The target is a DUF6894 family protein from Hyphomicrobiales, or possibly one domain of it. The site spans a helix, neighboring strands and a loop, mixing charged and hydrophobic side chains.

Target sequence: MPRYKFHVYDGRSDVRPDEEELPDADAARREGIRRAGATLVLDAQILRPDTEWRLEVKDERGLVLYRMDFSITASSAVAR

The binder is an antibody Fv, numbered sequentially along each chain. Its starting sequences are: VH: DVQLQESGPGLVKPSQSLSLTCSVTGYSIEMPGRSNWIRQFPGNKLEWMGYISYDGNTNYNPSLKNRVSITRDTSKNQFFLKLNSVTAEDTARYYCTRGFFRYDYWGQGTLVTVSA VL: DIVMTQSQKFMSTSVGDRVSITCKASQNIGNDLAWYQQKPGQSPKLLIYSASSRNTGVPDRFTGSGSGTDFTLTINNMKSEDLADYFCQQELRNTYTFGAGTKLELK

Co-folded model of the target and the binder:
């Protein structure tokens, strides 16, 4: 089975990549969504508004197949 | 907070099977990640034994294939190690671990002695 | 199978020194290399992943370098709390192999 890489970028670029052998790119996309969700749960206390956050799903050669972005926008009622 | 705790018999006789449980709190083993067993021999050498991933897929150290199996019970948030046909060379401290990206959690380890 | 070799089992050092621990892989593993620290009576702790990325909470004095087959963990300005065993681990294809470890001791 083909190998896919999952790489989270959260503004610090030092996030450990993860890998999985999966049947195809559709499976890799679904897996990327699951990993994105789990990362956001674990990082909830440290993510800030204006943090650039994305997860990239890559093939074995490093070609980005999917990019998933998450952003938090604070209203003026929170930002003073 | 994520915590892992190993449990099981500390003494096993040669030729029998070693069975251990890892109980996980603070994080569901159905969330993405890999649940590993790693052992540390006398003399401090570390050996990865295998993992079960959050979707139930397993991967084993080839040096241990046919002797090792890793299973889980998602309803109890637990995963298990079974090592068949043990010898004195399997005496070690057994750790359960869970890895997901930069998150790396280890139990405190449990000593298992294989002796007649 | 990938063999990870840490050629020095013991290293004597002093507080304030610069210490380098080496690790060699039997084949090219790119940057799929982690470093672990283990203090007596404790579980291993992840220091460095992807050869050079520090894990959360790891002091700046720890640096990882190298790629391919030759890797180095460097501790600048050695402190007494850094006395421990250090293990390299390869992470290629999600099979994991550890080096035999290097123990840092005080002179």
């Amino acid at each position: 089975m083909p190998r896919y890489k999952f790489h989270v970028y959260d503004g610090r670029s030092d996030v450990r990549p993860d890998e999985e052998e999966l049947p195809d790119a559709d499976a890799a996309r679904r897996e990327g969504i699951r990993r994105a969700g789990a990362t956001l749960v674990l990082d909830a206390q440290i993510l800030r508004p204006d943090t650039e956050w994305r997860l990239e799903v890559k093939d074995e050669r490093g070609l980005v197949l999917y990019r998933m972005d998450f952003s938090i926008t604070a209203s003026s009622a929170v930002a003073r | 907070d994520v915590q892992l705790q190993e449990s099981g018999p500390g003494l096993v006789k040669p030729s029998q099977s070693l069975s251990l449980t890892c109980s996980v709190t603070g994080y569901s083993i159905e969330m993405p990640g890999r649940s590993n067993w790693i052992r540390q021999f006398p003399g401090n050498k570390l050996e990865w034994m295998g993992y079960i991933s959050y979707d139930g897929n397993t991967n084993y150290n080839p040096s241990l294939k046919n002797r090792v199996s890793i299973t889980r019970d998602t309803s109890k948030n637990q995963f298990f190690l079974k090592l068949n046909s043990v010898t004195a060379e399997d005496t070690a401290r057994y750790y359960c671990t869970r890895g997901f990206f930069r998150y790396d959690y280890w139990g405190q380890g449990t000593l298992v002695t294989v002796s007649a | 199978d990938i063999v990870m070799t840490q050629s020095q089992k013991f290293m004597s050092t002093s507080v304030g020194d610069r210490v380098s621990i080496t690790c060699k892989a039997s084949q090219n593993i790119g940057n799929d290399l982690a470093w672990y620290q283990q203090k007596p009576g404790q579980s291993p702790k992840l220091l460095i992943y992807s050869a050079s990325s520090r894990n959360t909470g790891v002091p700046d004095r720890f640096t990882g370098s190298g790629s391919g087959t030759d890797f180095t963990l460097t501790i600048n300005n050695m402190k007494s709390e850094d006395l421990a065993d250090y293990f390299c681990q390869q992470e290629l294809r999600n099979t994991y192999t550890f080096g035999a470890g290097t123990k840092l001791e005080l002179k």

Every structure and binding outcome here is predicted, not measured. Each variant is compared with its parent, the best design up to that point.

## Heavy-chain position 101: methionine

The first change is phenylalanine 101 to methionine, in CDR-H3. The ring packs against the target's Phe6, Val8, Val15, Pro17, Asp18, Arg35 and Leu55.

Predicted affinity is about the same, so the parent stays. Methionine touches only Val8, Val15 and Asp18, but adds a backbone hydrogen bond to Asp18. A flexible hydrophobic chain seems an adequate substitute here.

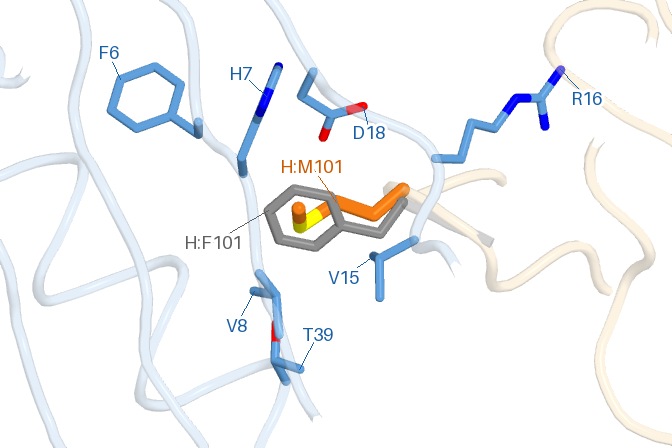
Heavy-chain phenylalanine 101 to methionine near target Phe6, Val8, Val15 and Asp18, with the old side chain gray, the new one orange and target residues blue. These views use one predicted model apiece and draw its polar contacts as dashes; only those that persist from model to model count as bonds in the text.

## Heavy-chain position 103: alanine

Also in CDR-H3, we have tyrosine 103 to alanine. The tyrosine rests on the target's helix at Leu42 and Asp43, hydrogen-bonding to the aspartate.

Modeled binding trails the parent's, and tyrosine stays. The variant cannot be placed reliably on the target, perhaps because alanine is short and has no polar group to offer Asp43.

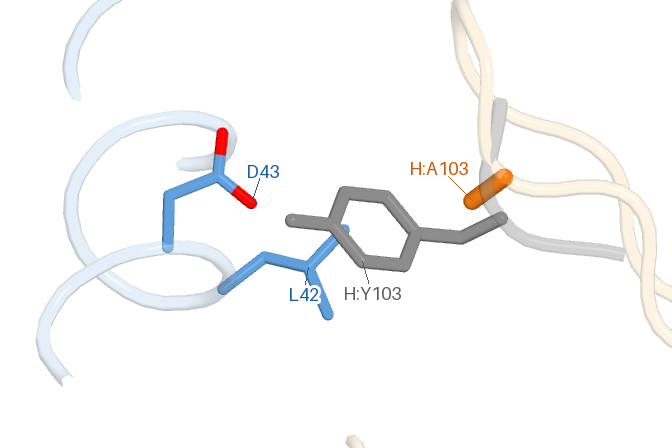
Heavy-chain tyrosine 103 to alanine, with target Leu42 and Asp43.

## Light-chain position 53: histidine

This variant changes serine 53 to histidine in CDR-L2, where the serine lies against Asp14 of the target's loop.

It is predicted to bind about as favorably as the parent, which is retained. Histidine makes the same contact, so the extra bulk appears to add little.

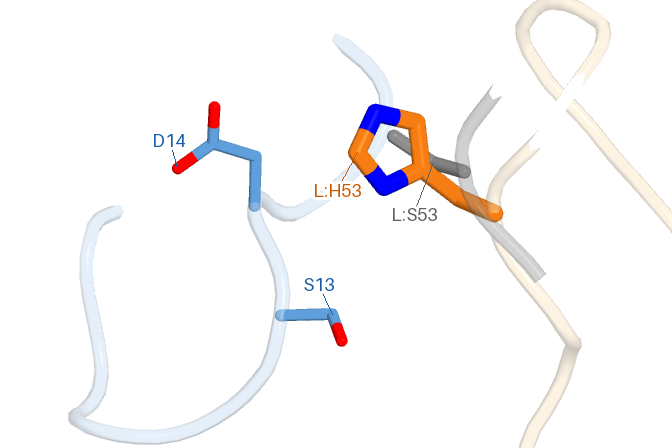
Light-chain serine 53 to histidine, with target Ser13 and Asp14.

## Light-chain position 53: lysine

Changing serine 53 to lysine puts a positive charge at that same contact with target Asp14.

Computed affinity is essentially unchanged, and serine stays. Lysine does form a salt bridge with Asp14, but the cost of shedding water and ordering a long side chain may cancel the gain.

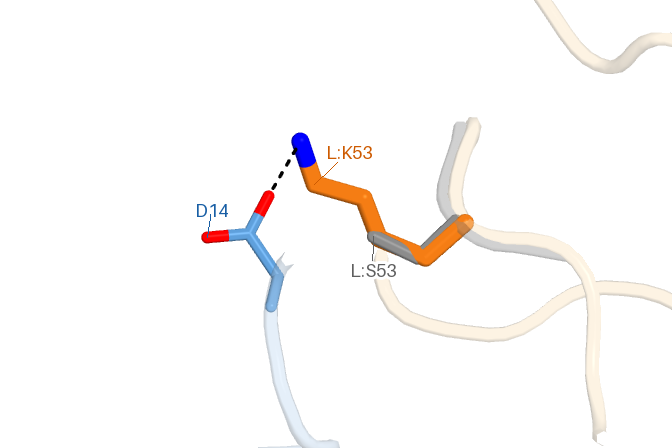
Light-chain serine 53 to lysine, with target Asp14.

## Heavy-chain position 34: lysine

In CDR-H1, the change is arginine 34 to lysine. The arginine forms salt bridges with Asp18 and Glu20 on a target strand and hydrogen-bonds to the backbone of Glu19.

Predicted binding surpasses the parent's, making this the new parent. Lysine keeps only the Asp18 bridge. Elsewhere, heavy-chain Tyr103 gains a hydrogen bond to the backbone of target Leu42, and heavy-chain Arg102 is no longer close to the like charge of target Arg12. The benefit may come from this wider adjustment.

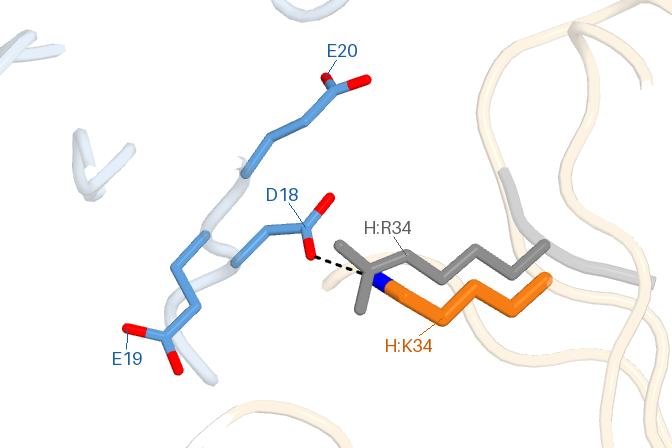
Heavy-chain arginine 34 to lysine, with target Asp18, Glu19 and Glu20.

## Light-chain position 49: valine

The framework change tyrosine 49 to valine replaces a ring that packs on target Val15 and Arg16 and hydrogen-bonds to the backbone at Asp14 and Arg16.

The modeled complex is more favorable, and valine is carried forward. It touches only Arg16, but light-chain Tyr36 now hydrogen-bonds to that arginine, while light-chain Ser53 and Asn94 meet target Asp14 and Glu19, respectively. A smaller residue may let the light chain settle better against the loop.

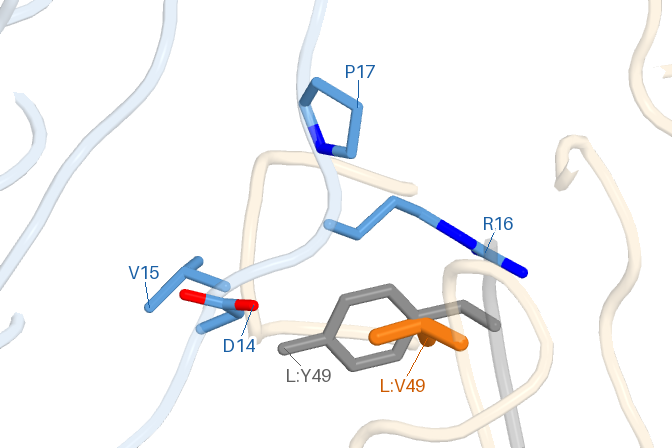
Light-chain tyrosine 49 to valine, with target Asp14, Val15, Arg16 and Pro17.

## Light-chain position 34: threonine

In CDR-L1, alanine 34 to threonine enlarges a residue that only grazes target Arg16.

Predicted affinity is lower, so alanine stays. Threonine is just as marginal a contact, while CDR-H3 shifts, gaining target Arg12 but losing packing on Thr39, Ile46 and Leu55. The effect may be indirect, since the local contacts don't explain it.

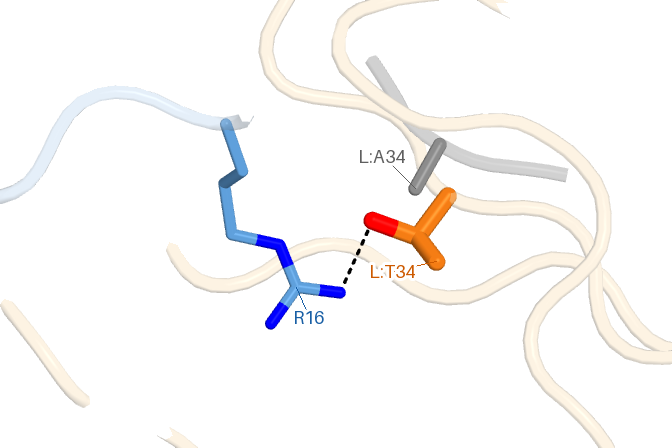
Light-chain alanine 34 to threonine, with target Arg16.

## Heavy-chain position 55: threonine

Next is aspartate 55 to threonine in CDR-H2. The aspartate sits close to another negative charge, the target's Glu20.

Computed binding exceeds the parent's, and the change is kept. Threonine packs against Glu20 and hydrogen-bonds to it, and heavy-chain Ser53 and Asn57 gain hydrogen bonds to it too. Replacing repulsion with a hydroxyl probably lets the whole loop engage the glutamate.

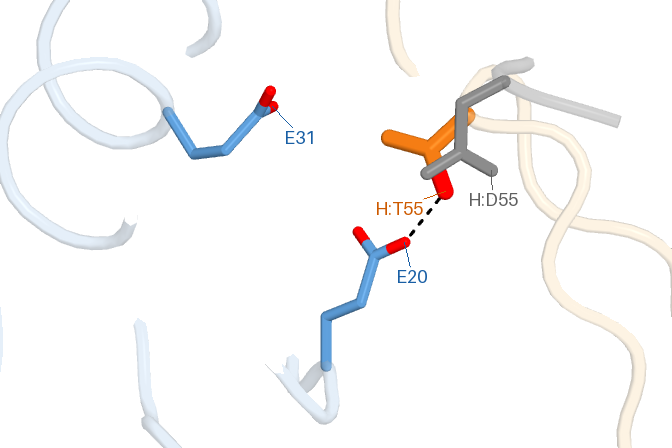
Heavy-chain aspartate 55 to threonine, with target Glu20 and Glu31.

## Heavy-chain position 103: arginine

Here the change is tyrosine 103 to arginine. In this parent, tyrosine packs on target Leu42 and hydrogen-bonds to its backbone and to Asp43.

The variant is predicted to bind more favorably and becomes the parent. Arginine preserves the Leu42 contacts and forms a salt bridge with Asp43. Heavy-chain Arg102 gives up its own bridge to Asp43 and engages target Arg12 and Ser13. A long, positive side chain seems well matched to a leucine beside an acid.

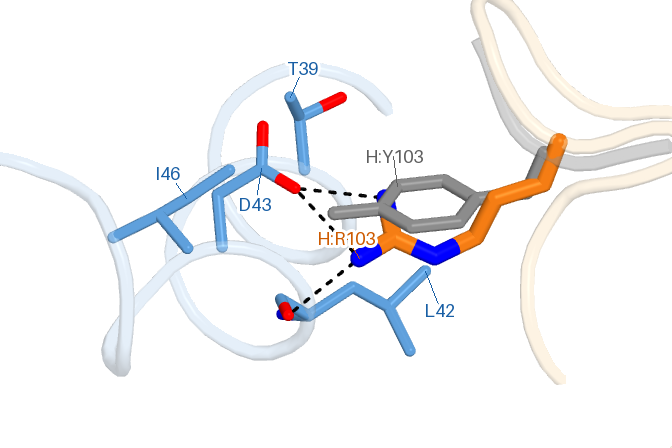
Heavy-chain tyrosine 103 to arginine, with target Thr39, Leu42, Asp43 and Ile46.

## Heavy-chain position 101: glutamine

Changing phenylalanine 101 to glutamine replaces the ring that now lies against target Phe6, Val8, Val15, Pro17, Asp18 and Arg35.

Predicted affinity is far lower, and phenylalanine stays. Glutamine touches just Val15 and Thr39, hydrogen-bonding to the latter, and heavy-chain Lys34 loses its bridge to target Asp18. Since similarly sized methionine is tolerated in the starting design, the likely problem is a polar amide on a hydrophobic patch.

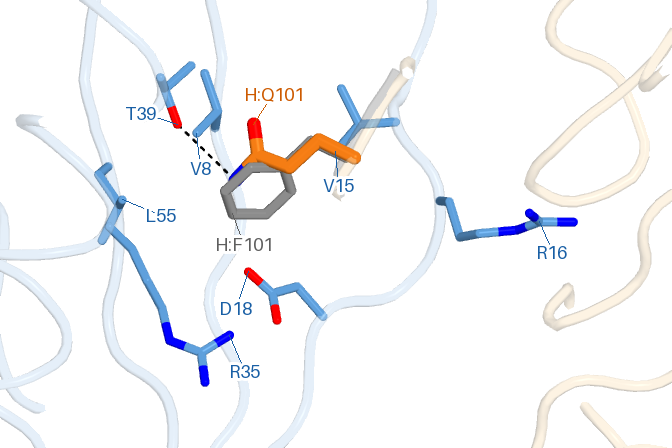
Heavy-chain phenylalanine 101 to glutamine, with target Val8, Val15, Asp18 and Thr39.

## Heavy-chain position 55: serine

Threonine 55 to serine removes a methyl group from a residue that both packs on and hydrogen-bonds to target Glu20.

Modeled binding falls behind the parent's, so threonine remains. Serine keeps the hydrogen bond but loses the packing, and heavy-chain Ser53 lets go of Glu20. The methyl apparently helps hold this arrangement together.

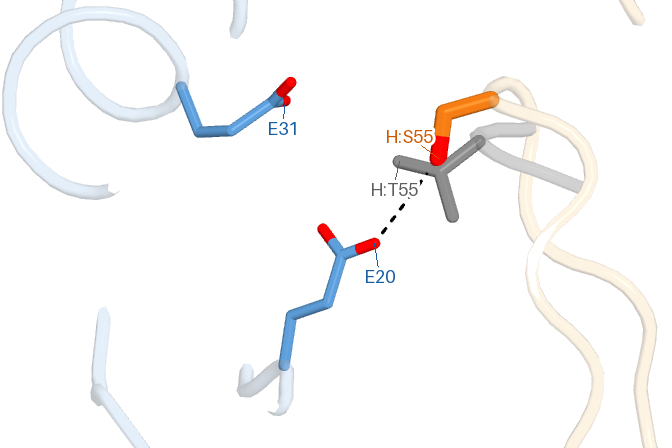
Heavy-chain threonine 55 to serine, with target Glu20 and Glu31.

## Light-chain position 50: arginine

In CDR-L2, serine 50 to arginine lengthens a residue that only brushes target Val15 and Pro17.

The computed complex is more favorable, and arginine is carried forward. It packs along the target's His7, Asp14, Val15 and Pro17 and forms a salt bridge with Asp14. Since lysine at light-chain position 53 bridges to the same aspartate without benefit, the added packing may be what matters.

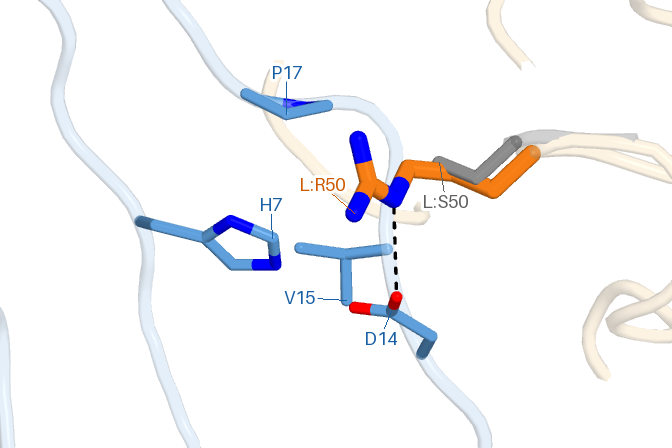
Light-chain serine 50 to arginine, with target His7, Asp14, Val15 and Pro17.

## Heavy-chain position 102: tyrosine

Back in CDR-H3, the change is arginine 102 to tyrosine. The arginine forms a salt bridge with target Asp10, hydrogen-bonds to Ser13, and packs on Val15 and the like-charged Arg12.

Expected affinity is lower, and arginine stays. Tyrosine keeps the packing and hydrogen-bonds to target Arg12 and Asp43, but loses Asp10 and Ser13. Those interactions seem to outweigh any repulsion between the arginines.

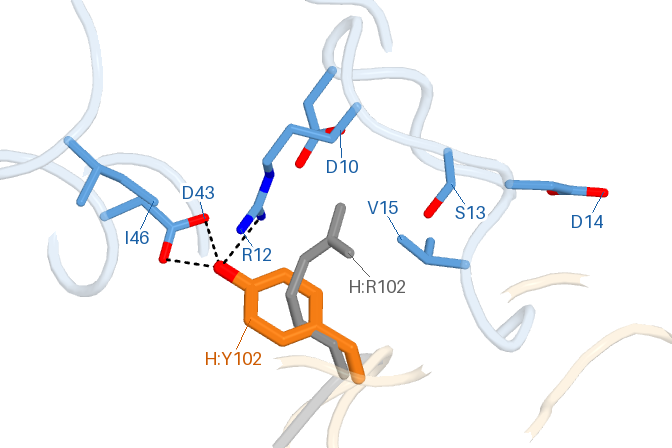
Heavy-chain arginine 102 to tyrosine, with target Asp10, Arg12, Ser13, Val15 and Asp43.

## Heavy-chain position 103: phenylalanine

Arginine 103 to phenylalanine replaces the side chain that packs on target Leu42, hydrogen-bonds to its backbone and pairs with Asp43.

Predicted binding falls far short of the parent's, and the change is dropped. No dependable binding pose emerges. Like alanine, and unlike tyrosine or arginine, phenylalanine has no side-chain donor for Asp43, which suggests that bulk alone is insufficient.

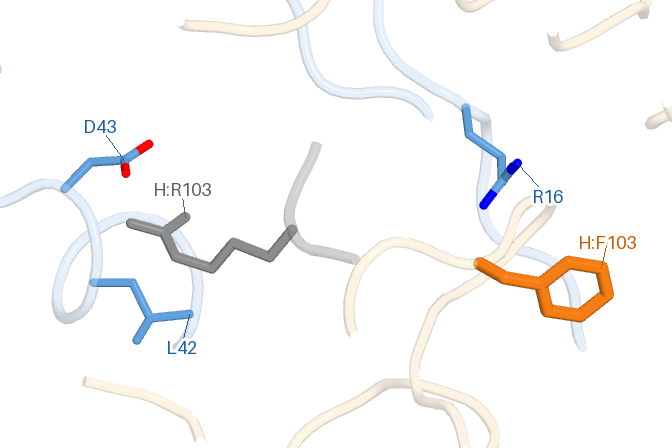
Heavy-chain arginine 103 to phenylalanine, overlaid on the parent's pose, with target Arg16, Leu42 and Asp43.

## Light-chain position 54: serine

In CDR-L2, arginine 54 to serine alters a residue whose backbone hydrogen-bonds to target Ser13.

The variant is expected to bind about as well as the parent, which is retained. Serine makes the same backbone bond, so the side chain probably matters little.

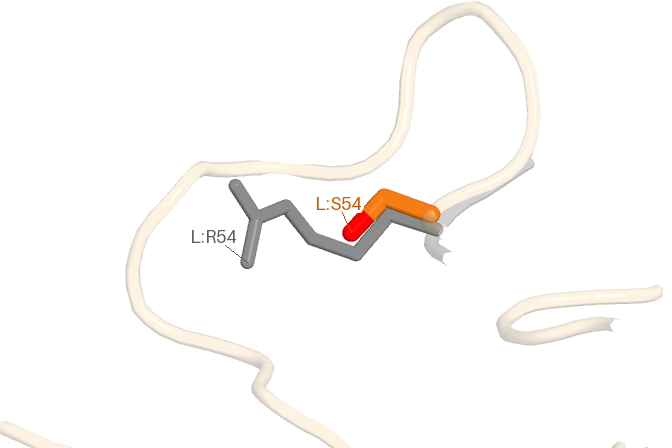
Light-chain arginine 54 to serine, with no target residue near enough to be drawn.

## What the target wants

The best design combines heavy-chain Lys34, Thr55 and Arg103 with light-chain Val49 and Arg50. It is predicted to bind far better than the starting antibody, with a confidently modeled interface.

Final sequences: VH: DVQLQESGPGLVKPSQSLSLTCSVTGYSIEMPGKSNWIRQFPGNKLEWMGYISYTGNTNYNPSLKNRVSITRDTSKNQFFLKLNSVTAEDTARYYCTRGFFRRDYWGQGTLVTVSA VL: DIVMTQSQKFMSTSVGDRVSITCKASQNIGNDLAWYQQKPGQSPKLLIVRASSRNTGVPDRFTGSGSGTDFTLTINNMKSEDLADYFCQQELRNTYTFGAGTKLELK

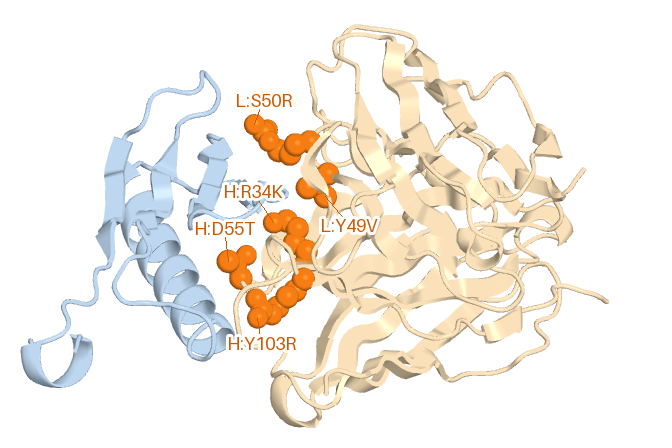
The final complex, with the target pale blue, the antibody pale orange and the changed side chains as orange spheres.

The predictions favor an interface built around CDR-H3. Heavy-chain position 101 needs a hydrophobic side chain for the patch around target Val8 and Val15. Position 102 prefers arginine to tyrosine for reaching target Asp10 and Ser13. Position 103 needs length and a hydrogen-bond donor, with arginine best of those tried, for target Leu42 and Asp43.

Along the target's acidic strand, the models favor heavy-chain Lys34 opposite Asp18 and heavy-chain Thr55 against Glu20. Beside the target's loop, they favor a compact valine at light-chain position 49 and a long arginine at 50, while light-chain positions 53 and 54 tolerate the changes tried.

They disfavor a polar amide at heavy-chain 101, a nonpolar side chain at heavy-chain 103, a negative charge facing target Glu20, and threonine in place of alanine at light-chain 34.